# Side-chain swaps in a minibinder against a Devosia DUF1801 protein

The starting design was a helical minibinder of 90 residues, modelled against the strands and loops of a DUF1801 domain-containing protein from Devosia sp. None of these binders was made or assayed, and all structures and binding effects are predictions.

Target sequence: MLNSSARNERFHSDEVAQNYAAWPDEIRHGALELRRLIFAVCGATEGAGKLVETLKWNVPAYLTEKPKSGTTLRVEAQPGAGTYGLFVPCQTSLIEQCRDLYADIFRYEKNRGLIFAPNETLPEPELRHFIAMALTYHLKSRAKQATVV

Starting binder sequence: QPLSRAERELLRRSLAIFEREADGSPALQEAARKFRRWVRLILSGRAGELSRAEREEAARFLRDAFEEYEPESRSEERALKRLERWIRRQ

Folding the sequences together gives this model.
């Protein structure tokens, strides 16, 4: 069970908090670490919009607004398999890009996500980069067009 | 009051997108089963059997499915907006 010092961001809604609370402890601890990283990376990423925590398809989801700089990140648990993960819309190129960059560092689920075991040490540098890619997914076109600054 | 052909096609597409995203995902499969049932009711002219809460959730799932979709025309964009409003009100 994570203590209060490991989680610095208050939940944006009771519904999101209830999702995390319902997960088995060892899965919840890892999922909360993913959540912490999402907030930390968003705050450290120039150009990223304001992070919004909500539910998409009834699972915790993280969007950017003002601007909508990135695509949606979801945190999902798979208690029957004993895993949890960080997921993106399967229509994006993010998982393909991640495979190209990091290959065997992550375990992948199809074209939709990165999966982790409970108590696994997360590969934080690579994971922070993936999160930043997701949070700025739509800026690549705008940054390319705006390089004339 | 009935959905247009274009609106019905977009609704079918939204279900296909959701089911693709939910494939192999226990976390999403319950939501996908609900959406499939709701889509079937709507397409068969039985949208009145949905509760207000179910209609609201179905509209949110439609929006979620099209999050990364860029409409091919202004006509399609308007059809998506009309479909979402229709679901919420009917």
């Amino acid at each position: 069970m994570l203590n209060s010092s490991a989680r610095n961001e208050r939940f944006h809604s009771d519904e999101v908090a209830q999702n995390y609370a319902a997960w088995p402890d060892e899965i919840r601890h890892g999922a909360l670490e993913l959540r912490r990283l999402i907030f930390a990376v968003c705050g450290a990423t120039e150009g990223a919009g304001k992070l919004v925590e909500t539910l998409k398809w009834n699972v915790p989801a993280y969007l950017t607004e003002k601007p909508k700089s990135g695509t949606t990140l979801r945190v999902e648990a798979q208690p029957g398999a004993g895993t949890y993960g960080l997921f993106v819309p399967c229509q994006t190129s993010l998982i393909e890009q991640c495979r190209d960059l990091y290959a065997d560092i992550f375990r992948y689920e199809k074209n939709r996500g990165l999966i982790f075991a409970p108590n696994e040490t997360l590969p934080e540098p690579e994971l922070r980069h993936f999160i930043a890619m997701a949070l700025t997914y739509h800026l690549k076109s705008r940054a390319k067009q705006a390089t004339v600054v | 009051q009935p959905l247009s052909r274009a609106e019905r096609e977009l609704l079918r597409r939204s279900l296909a997108i959701f089911e693709r995203e939910a494939d192999g995902s226990p976390a999403l499969q319950e939501a996908a089963r609900k959406f499939r049932r709701w889509v079937r009711l709507i397409l068969s002219g039985r949208a009145g059997e949905l509760s207000r809460a179910e209609r609201e959730e179905a509209a949110r799932f439609l929006r979620d499915a099209f999050e990364e979709y860029e409409p091919e025309s202004r006509s399609e964009e308007r059809a998506l907006k009309r479909l979402e409003r229709w679901i919420r009100r009917q």

The binder's first three helices gathered around target Trp57, touching it through Phe18, Glu21, Leu28, Phe61 and Asp64. To one side, the binder's loop after helix 1 and the start of helix 2 met target Glu76, Gln78, Lys110 and Arg112. Each variant was compared with the parent sequence, meaning the best design up to that point.

## The helices around target Trp57

The first variant changed binder Glu21 to Arg and Lys34 to Arg. Glu21, in helix 1, lay against target Trp57 and Pro89, formed a salt bridge with Arg74 and hydrogen-bonded to the backbone of Cys90, while Lys34, in helix 2, only grazed target Asn58. Predicted affinity decreased sharply, and the variant could not be placed reliably on the target. A positive charge facing target Arg74 is a plausible cause, although the swaps were not separated.

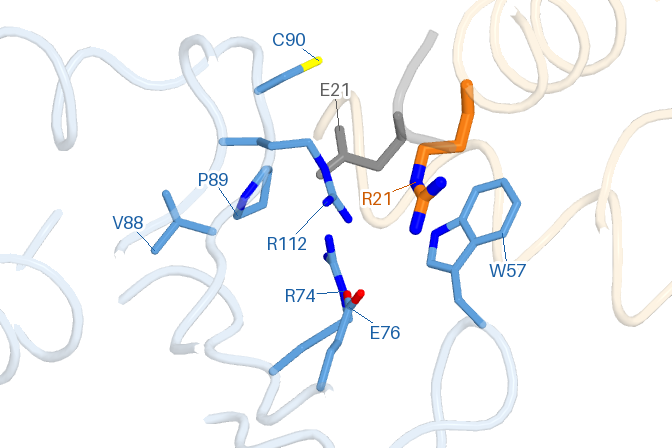
Binder Glu21 to Arg, with the old side chain in gray, the new one in orange and target residues, including Trp57, Arg74 and Cys90, in blue. Only one of the repeated predictions is pictured each time, with dashes for its possible hydrogen bonds; some don't hold up in repeat predictions, and the text doesn't count them.

In binder helix 3, Phe61 to Leu was paired with Glu68 to Arg. Phe61 had rested on target Trp57 and Asn58, and Glu68 had hydrogen-bonded to target Thr71 and touched Pro89. This variant was predicted to bind far worse, and its position was again uncertain. Lost aromatic contact, a reversed charge near target Arg74, or both may have been responsible.

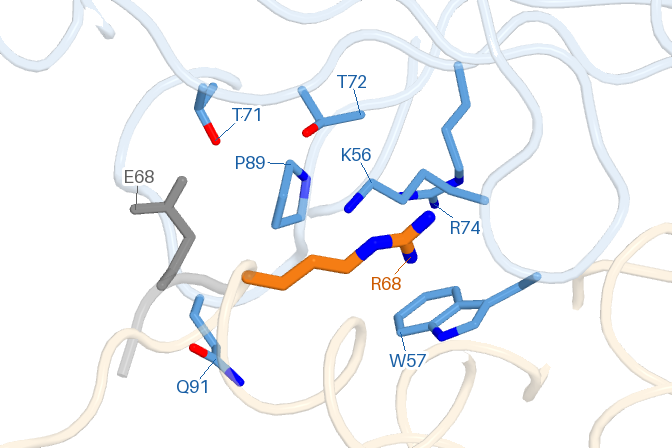
Binder Glu68 to Arg near target Thr71, Arg74 and Pro89, with the variant laid onto the earlier design's pose.

Binder Phe18, which contacted target Trp57 from helix 1, was swapped to Trp. The modelled interface deteriorated. The new ring still met Trp57, and binder Glu67 gained a hydrogen bond to that residue, but binder Phe61 and Leu28 lost contact with target Trp57 and Val59, respectively. The larger ring probably disturbed its neighbours.

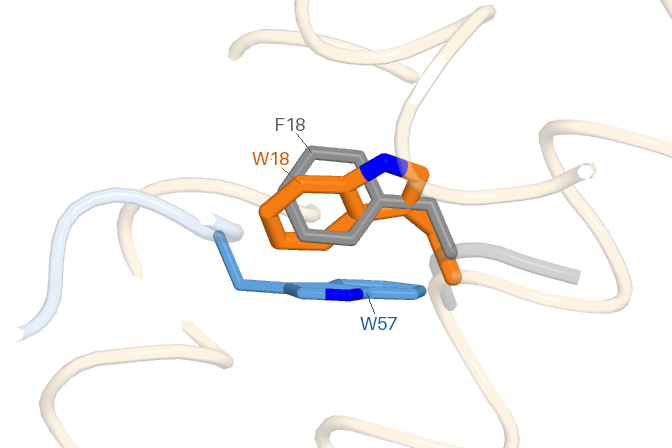
Binder Phe18 to Trp beside target Trp57.

The next variant combined binder Asp64 to Glu with Glu68 to Tyr. Asp64 had made a salt bridge with target Lys56 and a hydrogen bond to the Trp57 backbone, while Glu68 had met target Thr71 and Pro89. The pair was predicted to be harmful, so the starting design remained the parent sequence. Tyr68 reached target Lys56, Trp57, Thr72, Arg74 and Pro89. Glu64 kept the hydrogen bond but lost the salt bridge, suggesting that the longer side chain placed its charge poorly, though this variant alone could not assign the cause.

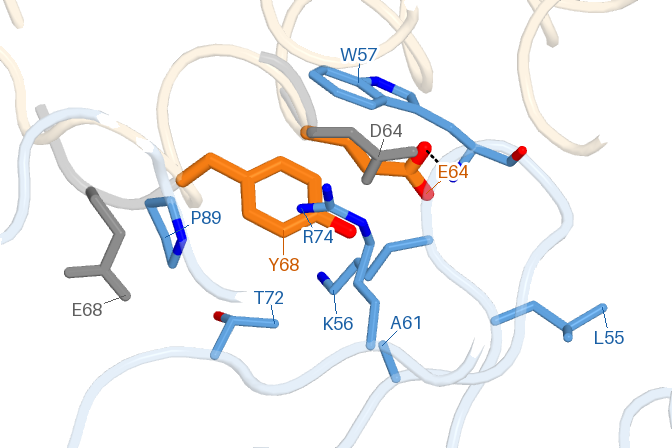
Binder Asp64 to Glu and Glu68 to Tyr near target Lys56, Trp57 and Arg74, with the old binder laid onto the new pose.

## The edges of the site

In binder helix 2, Pro26 to Glu was made together with Lys34 to Arg. Pro26 had sat against target Gln78, and Lys34 had brushed target Asn58. The variant was predicted to bind more tightly, and both swaps were carried forward. Glu26 touched target Gln78, Pro79 and Gly80 and hydrogen-bonded to the backbones of Gly80 and Ala81, whereas Arg34 stayed marginal. Binder helix 3 also gained contacts. A carboxylate suits the exposed backbone amides of a loop, which offers a plausible explanation, but neither swap was tried alone.

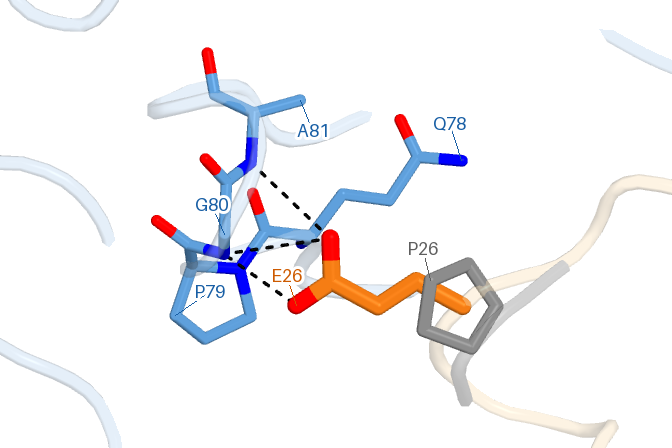
Binder Pro26 to Glu beside target Gln78, Pro79, Gly80 and Ala81.

Binder Arg60, a helix 3 residue with no lasting target contact, was changed to Lys. The swap was predicted to be harmless but offered no clear gain, and it was not kept. Lys60 hydrogen-bonded to the backbone of target Leu55, while binder Leu28 lost contact with target Glu76. An exposed hydrogen bond may add little because water competes for it.

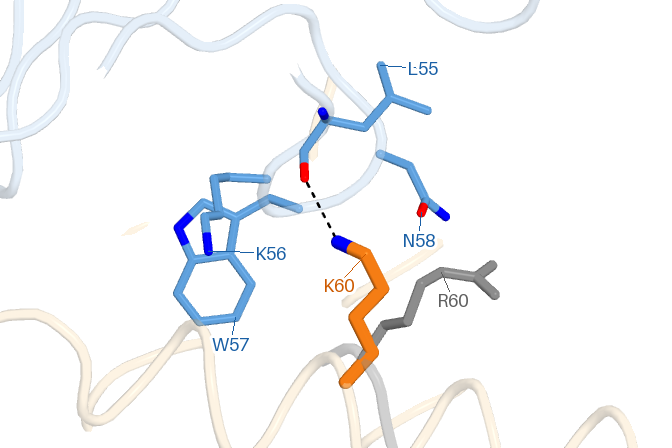
Binder Arg60 to Lys near target Leu55, Lys56, Trp57 and Asn58.

In the binder's loop, Asp23 to Trp was combined with Gly24 to Glu. Asp23 had formed a salt bridge with target Lys110, and Gly24 had lightly touched target Glu109 and Lys110. Predicted affinity decreased. Glu24 took over the salt bridge, while Trp23 only skimmed target Arg112. The large ring apparently found little to rest on, and the loop may also have needed the flexibility of glycine.

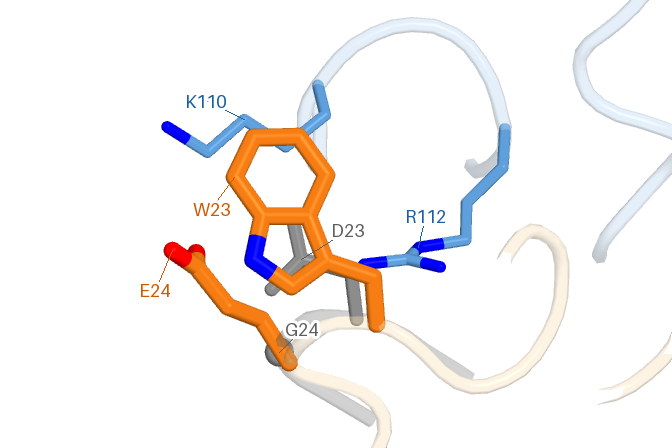
Binder Asp23 to Trp and Gly24 to Glu near target Lys110 and Arg112.

## The surface spanning target Trp57, Arg74 and Pro89

Binder Phe18, still against target Trp57, was next swapped to Tyr. This variant was predicted to bind more weakly. Tyr18 kept the contact, while binder Glu68 sat less closely against target Thr71. The contacts do not clearly explain the result, but together with the Trp variant it suggests little tolerance for extra bulk or polarity here.

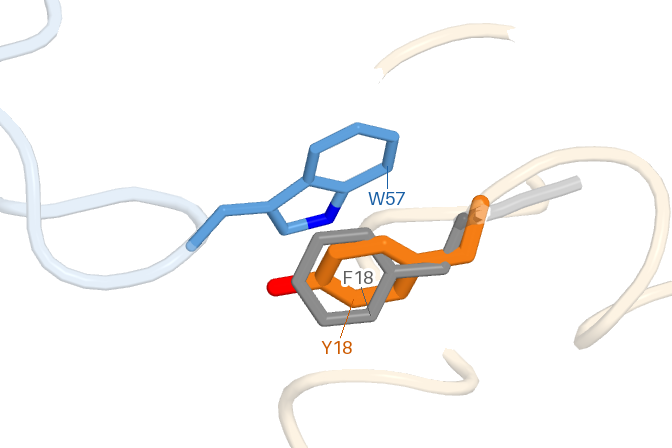
Binder Phe18 to Tyr beside target Trp57.

Binder Glu68 to Tyr was then made alone. In this parent sequence, Glu68 hydrogen-bonded to target Thr71 and His138. The modelled interface improved, and Tyr68 joined Glu26 and Arg34 in the parent sequence. Its ring lay against target Trp57, Thr72, Arg74 and Pro89, with a hydrogen bond to Arg74, and binder Ile17 also came to touch Trp57. An aromatic ring with a polar tip appears to suit this mixed surface. The result also pointed to Asp64 to Glu as the likely liability in the earlier pair.

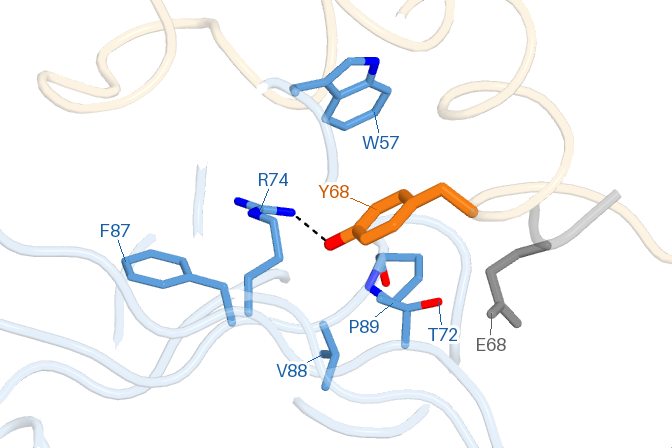
Binder Glu68 to Tyr among target Trp57, Thr72, Arg74 and Pro89, with the old binder laid onto the new pose.

Binder Glu21, which still paired with target Arg74 and bonded to the Cys90 backbone, was changed to Val. The swap was predicted to be very harmful. Val21 retained contact with target Trp57 and a bond from its own backbone to Arg112, but no longer reached Arg74, Pro89 or Cys90. Binder Asp23 also lost its backbone hydrogen bonds to the target. Taken with the Arg variant, this suggests that the site needs the reach and carboxylate of glutamate.

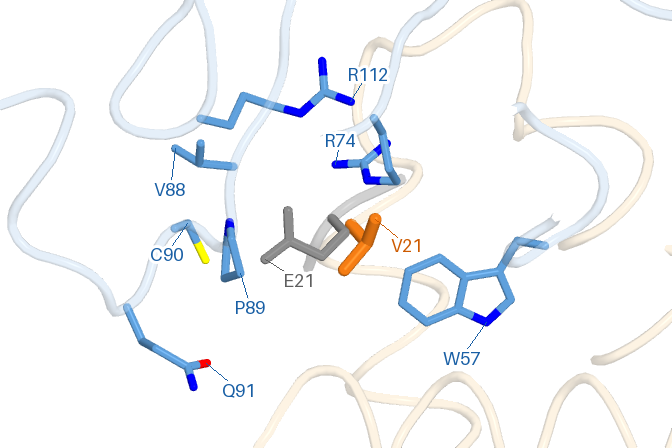
Binder Glu21 to Val among target Trp57, Arg74, Pro89, Cys90 and Arg112.

Another variant carried binder Arg63 to Met, Ala65 to Gly and Glu84 to Gln. Ala65 had grazed target Trp57, while Arg63 in helix 3 and Glu84 in helix 4 had no persistent target contact. Predicted affinity was essentially unchanged, and the parent sequence was retained. The new residues engaged the target no more than the old ones had, which probably explains the indifference despite some shifts in contacts elsewhere.

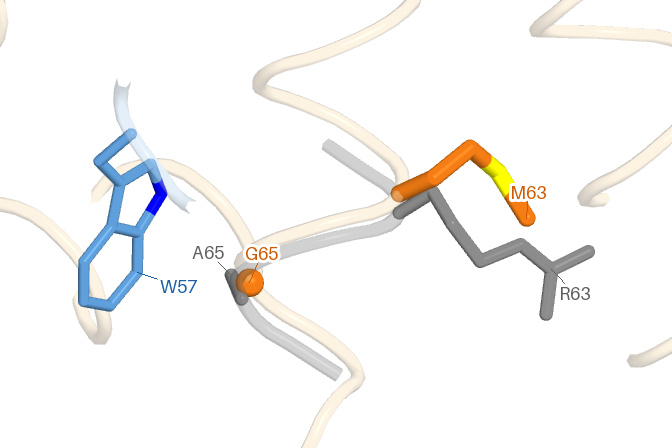
Binder Ala65 to Gly and Arg63 to Met, shown with target Trp57.

Binder Phe18 to Leu, Ala31 to Pro and Leu62 to Ala were introduced together. Of the old residues, only Phe18 had steadily touched the target, at Trp57. Predicted affinity increased, and all three swaps entered the parent sequence. Leu18 kept the Trp57 contact, Pro31 brushed the same residue, and Ala62 had no steady partner. The backbones of binder Glu26 and Ala27 gained hydrogen bonds to target Glu76, so helix 2 may have settled into a better position, though no single swap can be credited. Binder Glu21 lost its salt bridge with target Arg74, suggesting that its bond to Cys90 mattered more.

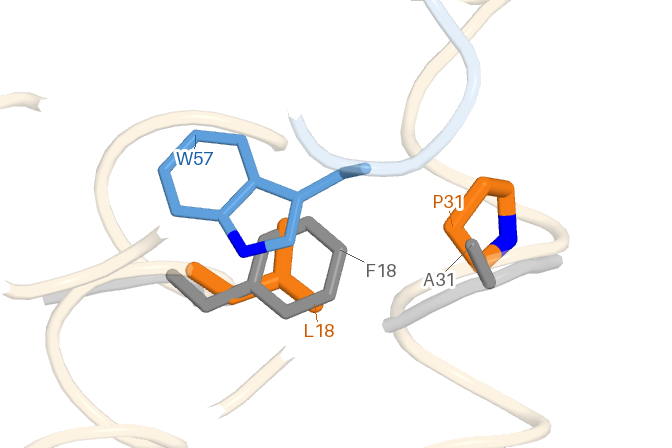
Binder Phe18 to Leu and Ala31 to Pro beside target Trp57.

## The approach to target Glu76 and the flank of binder helix 3

Binder Ser25, a loop residue hydrogen-bonded to target Glu76, was swapped to Val. The variant was predicted to bind worse. Val25 made contact with target Phe87 and Arg112, but Glu76 lost its bonds to the serine and to the backbones of binder Glu26 and Ala27. A small hydroxyl-bearing residue probably helps seat the start of helix 2 against this carboxylate.

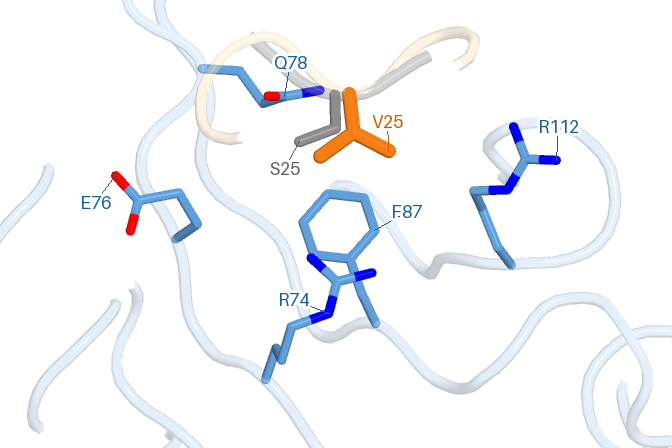
Binder Ser25 to Val near target Glu76, Phe87 and Arg112.

In binder helix 3, Glu57 to Asn accompanied Asp64 to Met. Glu57 had hydrogen-bonded to target Asn58, and Asp64 had held target Lys56 and the Trp57 backbone. The modelled interface deteriorated severely. Asn57 had no stable target contact, and Met64 lay against Lys56 and Trp57 without the polar bonds. The helix 2 backbone bonds to target Glu76 also disappeared. Either swap could have contributed, but the result fits the earlier indication that position 64 prefers aspartate.

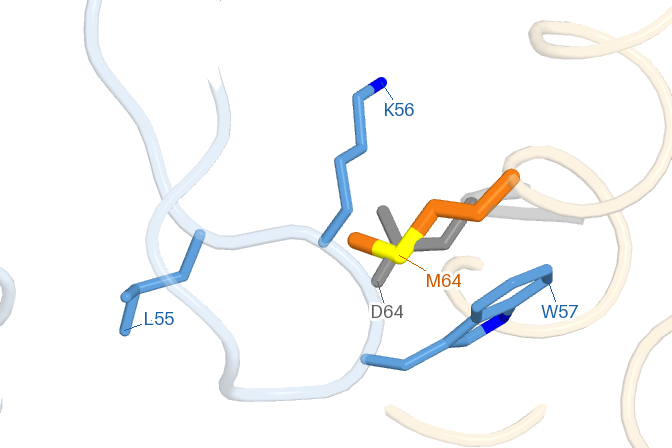
Binder Asp64 to Met beside target Leu55, Lys56 and Trp57.

Binder Gly24 to His was paired with Arg34 to Met. Both old residues made only faint contacts, Gly24 with target Gln78, Phe87 and Glu109, and Arg34 with target Asn58. Weaker binding was predicted. His24 rested on target Glu109 and Lys110 and Met34 remained peripheral, while binder Asp23 lost close contact with Lys110 and its backbone bond to Arg112. Replacing glycine may have distorted the loop, although that change was never isolated.

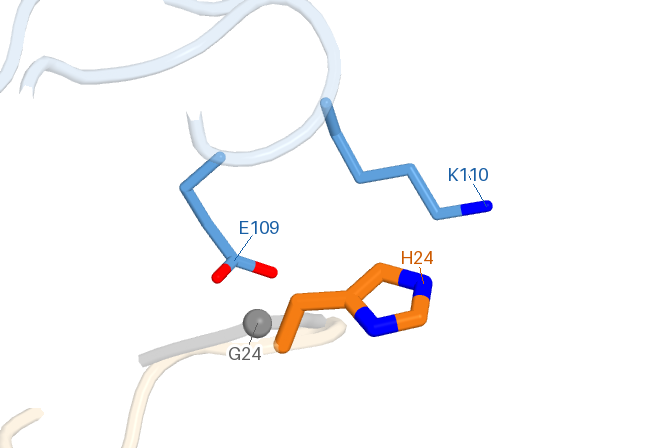
Binder Gly24 to His beside target Glu109 and Lys110.

Binder Tyr69, which lay over target Pro89 and Gln91 just beyond helix 3, was changed to Gln. The variant was predicted to bind about equally well and was not adopted. Gln69 only grazed target Gln91, but binder Arg20 gained a hydrogen bond to that residue. The ring's contribution was probably small or offset by this bond.

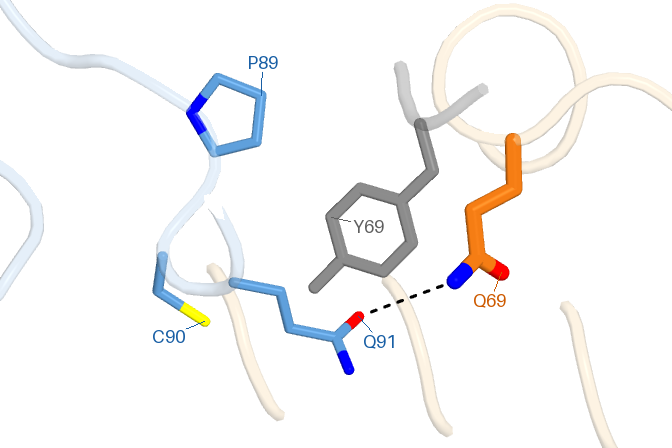
Binder Tyr69 to Gln near target Pro89, Cys90 and Gln91.

Binder Leu28, set against target Trp57 and Arg74 from helix 2, was swapped to Phe. Predicted affinity decreased greatly. Phe28 kept those contacts and added target Val59, but the binder's backbone bonds from Asp23 to target Arg112, and from Glu26 and Ala27 to target Glu76, were lost. The bulkier ring may have wedged the loop and helix away from the target.

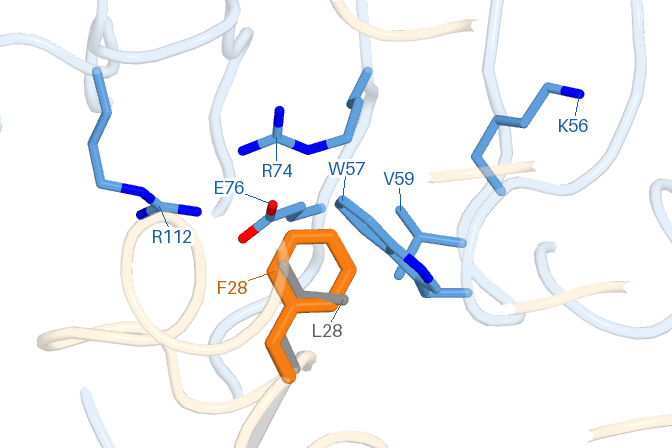
Binder Leu28 to Phe among target Trp57, Val59, Arg74 and Glu76.

## The whole interface

The best design carried Phe18 to Leu, Pro26 to Glu, Ala31 to Pro, Lys34 to Arg, Leu62 to Ala and Glu68 to Tyr. It was predicted to bind far better than the starting design, and its interface was modelled with confidence.

Final binder sequence: QPLSRAERELLRRSLAILEREADGSEALQEPARRFRRWVRLILSGRAGELSRAEREEAARFARDAFEYYEPESRSEERALKRLERWIRRQ

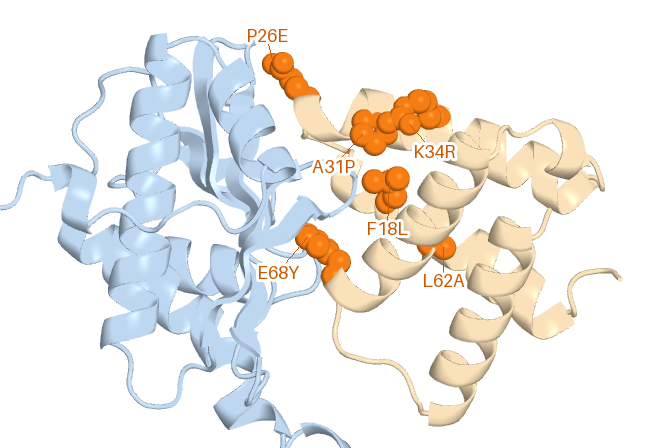
The final complex, with the target in pale blue, the binder in pale orange and side chains that differ from the start as orange spheres.

The predictions favor a binder that surrounds target Trp57 with closely fitting hydrophobic side chains: Ile17, Leu18, Leu28 and Phe61, with Tyr68 extending the contact toward target Arg74 and Pro89. Around this centre they favor well-placed polar groups. Binder Glu21 reaches the target Cys90 backbone, binder Asp64 meets target Lys56 and the Trp57 backbone, and binder Ser25 and the start of helix 2 face target Glu76. Glutamate at binder position 26, beside the target's Gly80 loop, and glycine at position 24 also appear favorable, though that evidence came from combined swaps.

The predictions argue against enlarging binder positions 18 or 28, replacing the acids at 21 or 64, and putting bulky or nonpolar residues in the loop from 23 to 25. Positions 60, 63, 65, 69 and 84 tolerated the swaps tried. Added side-chain contact was generally not favored when the binder's loop and the start of helix 2 lost hydrogen bonds in exchange.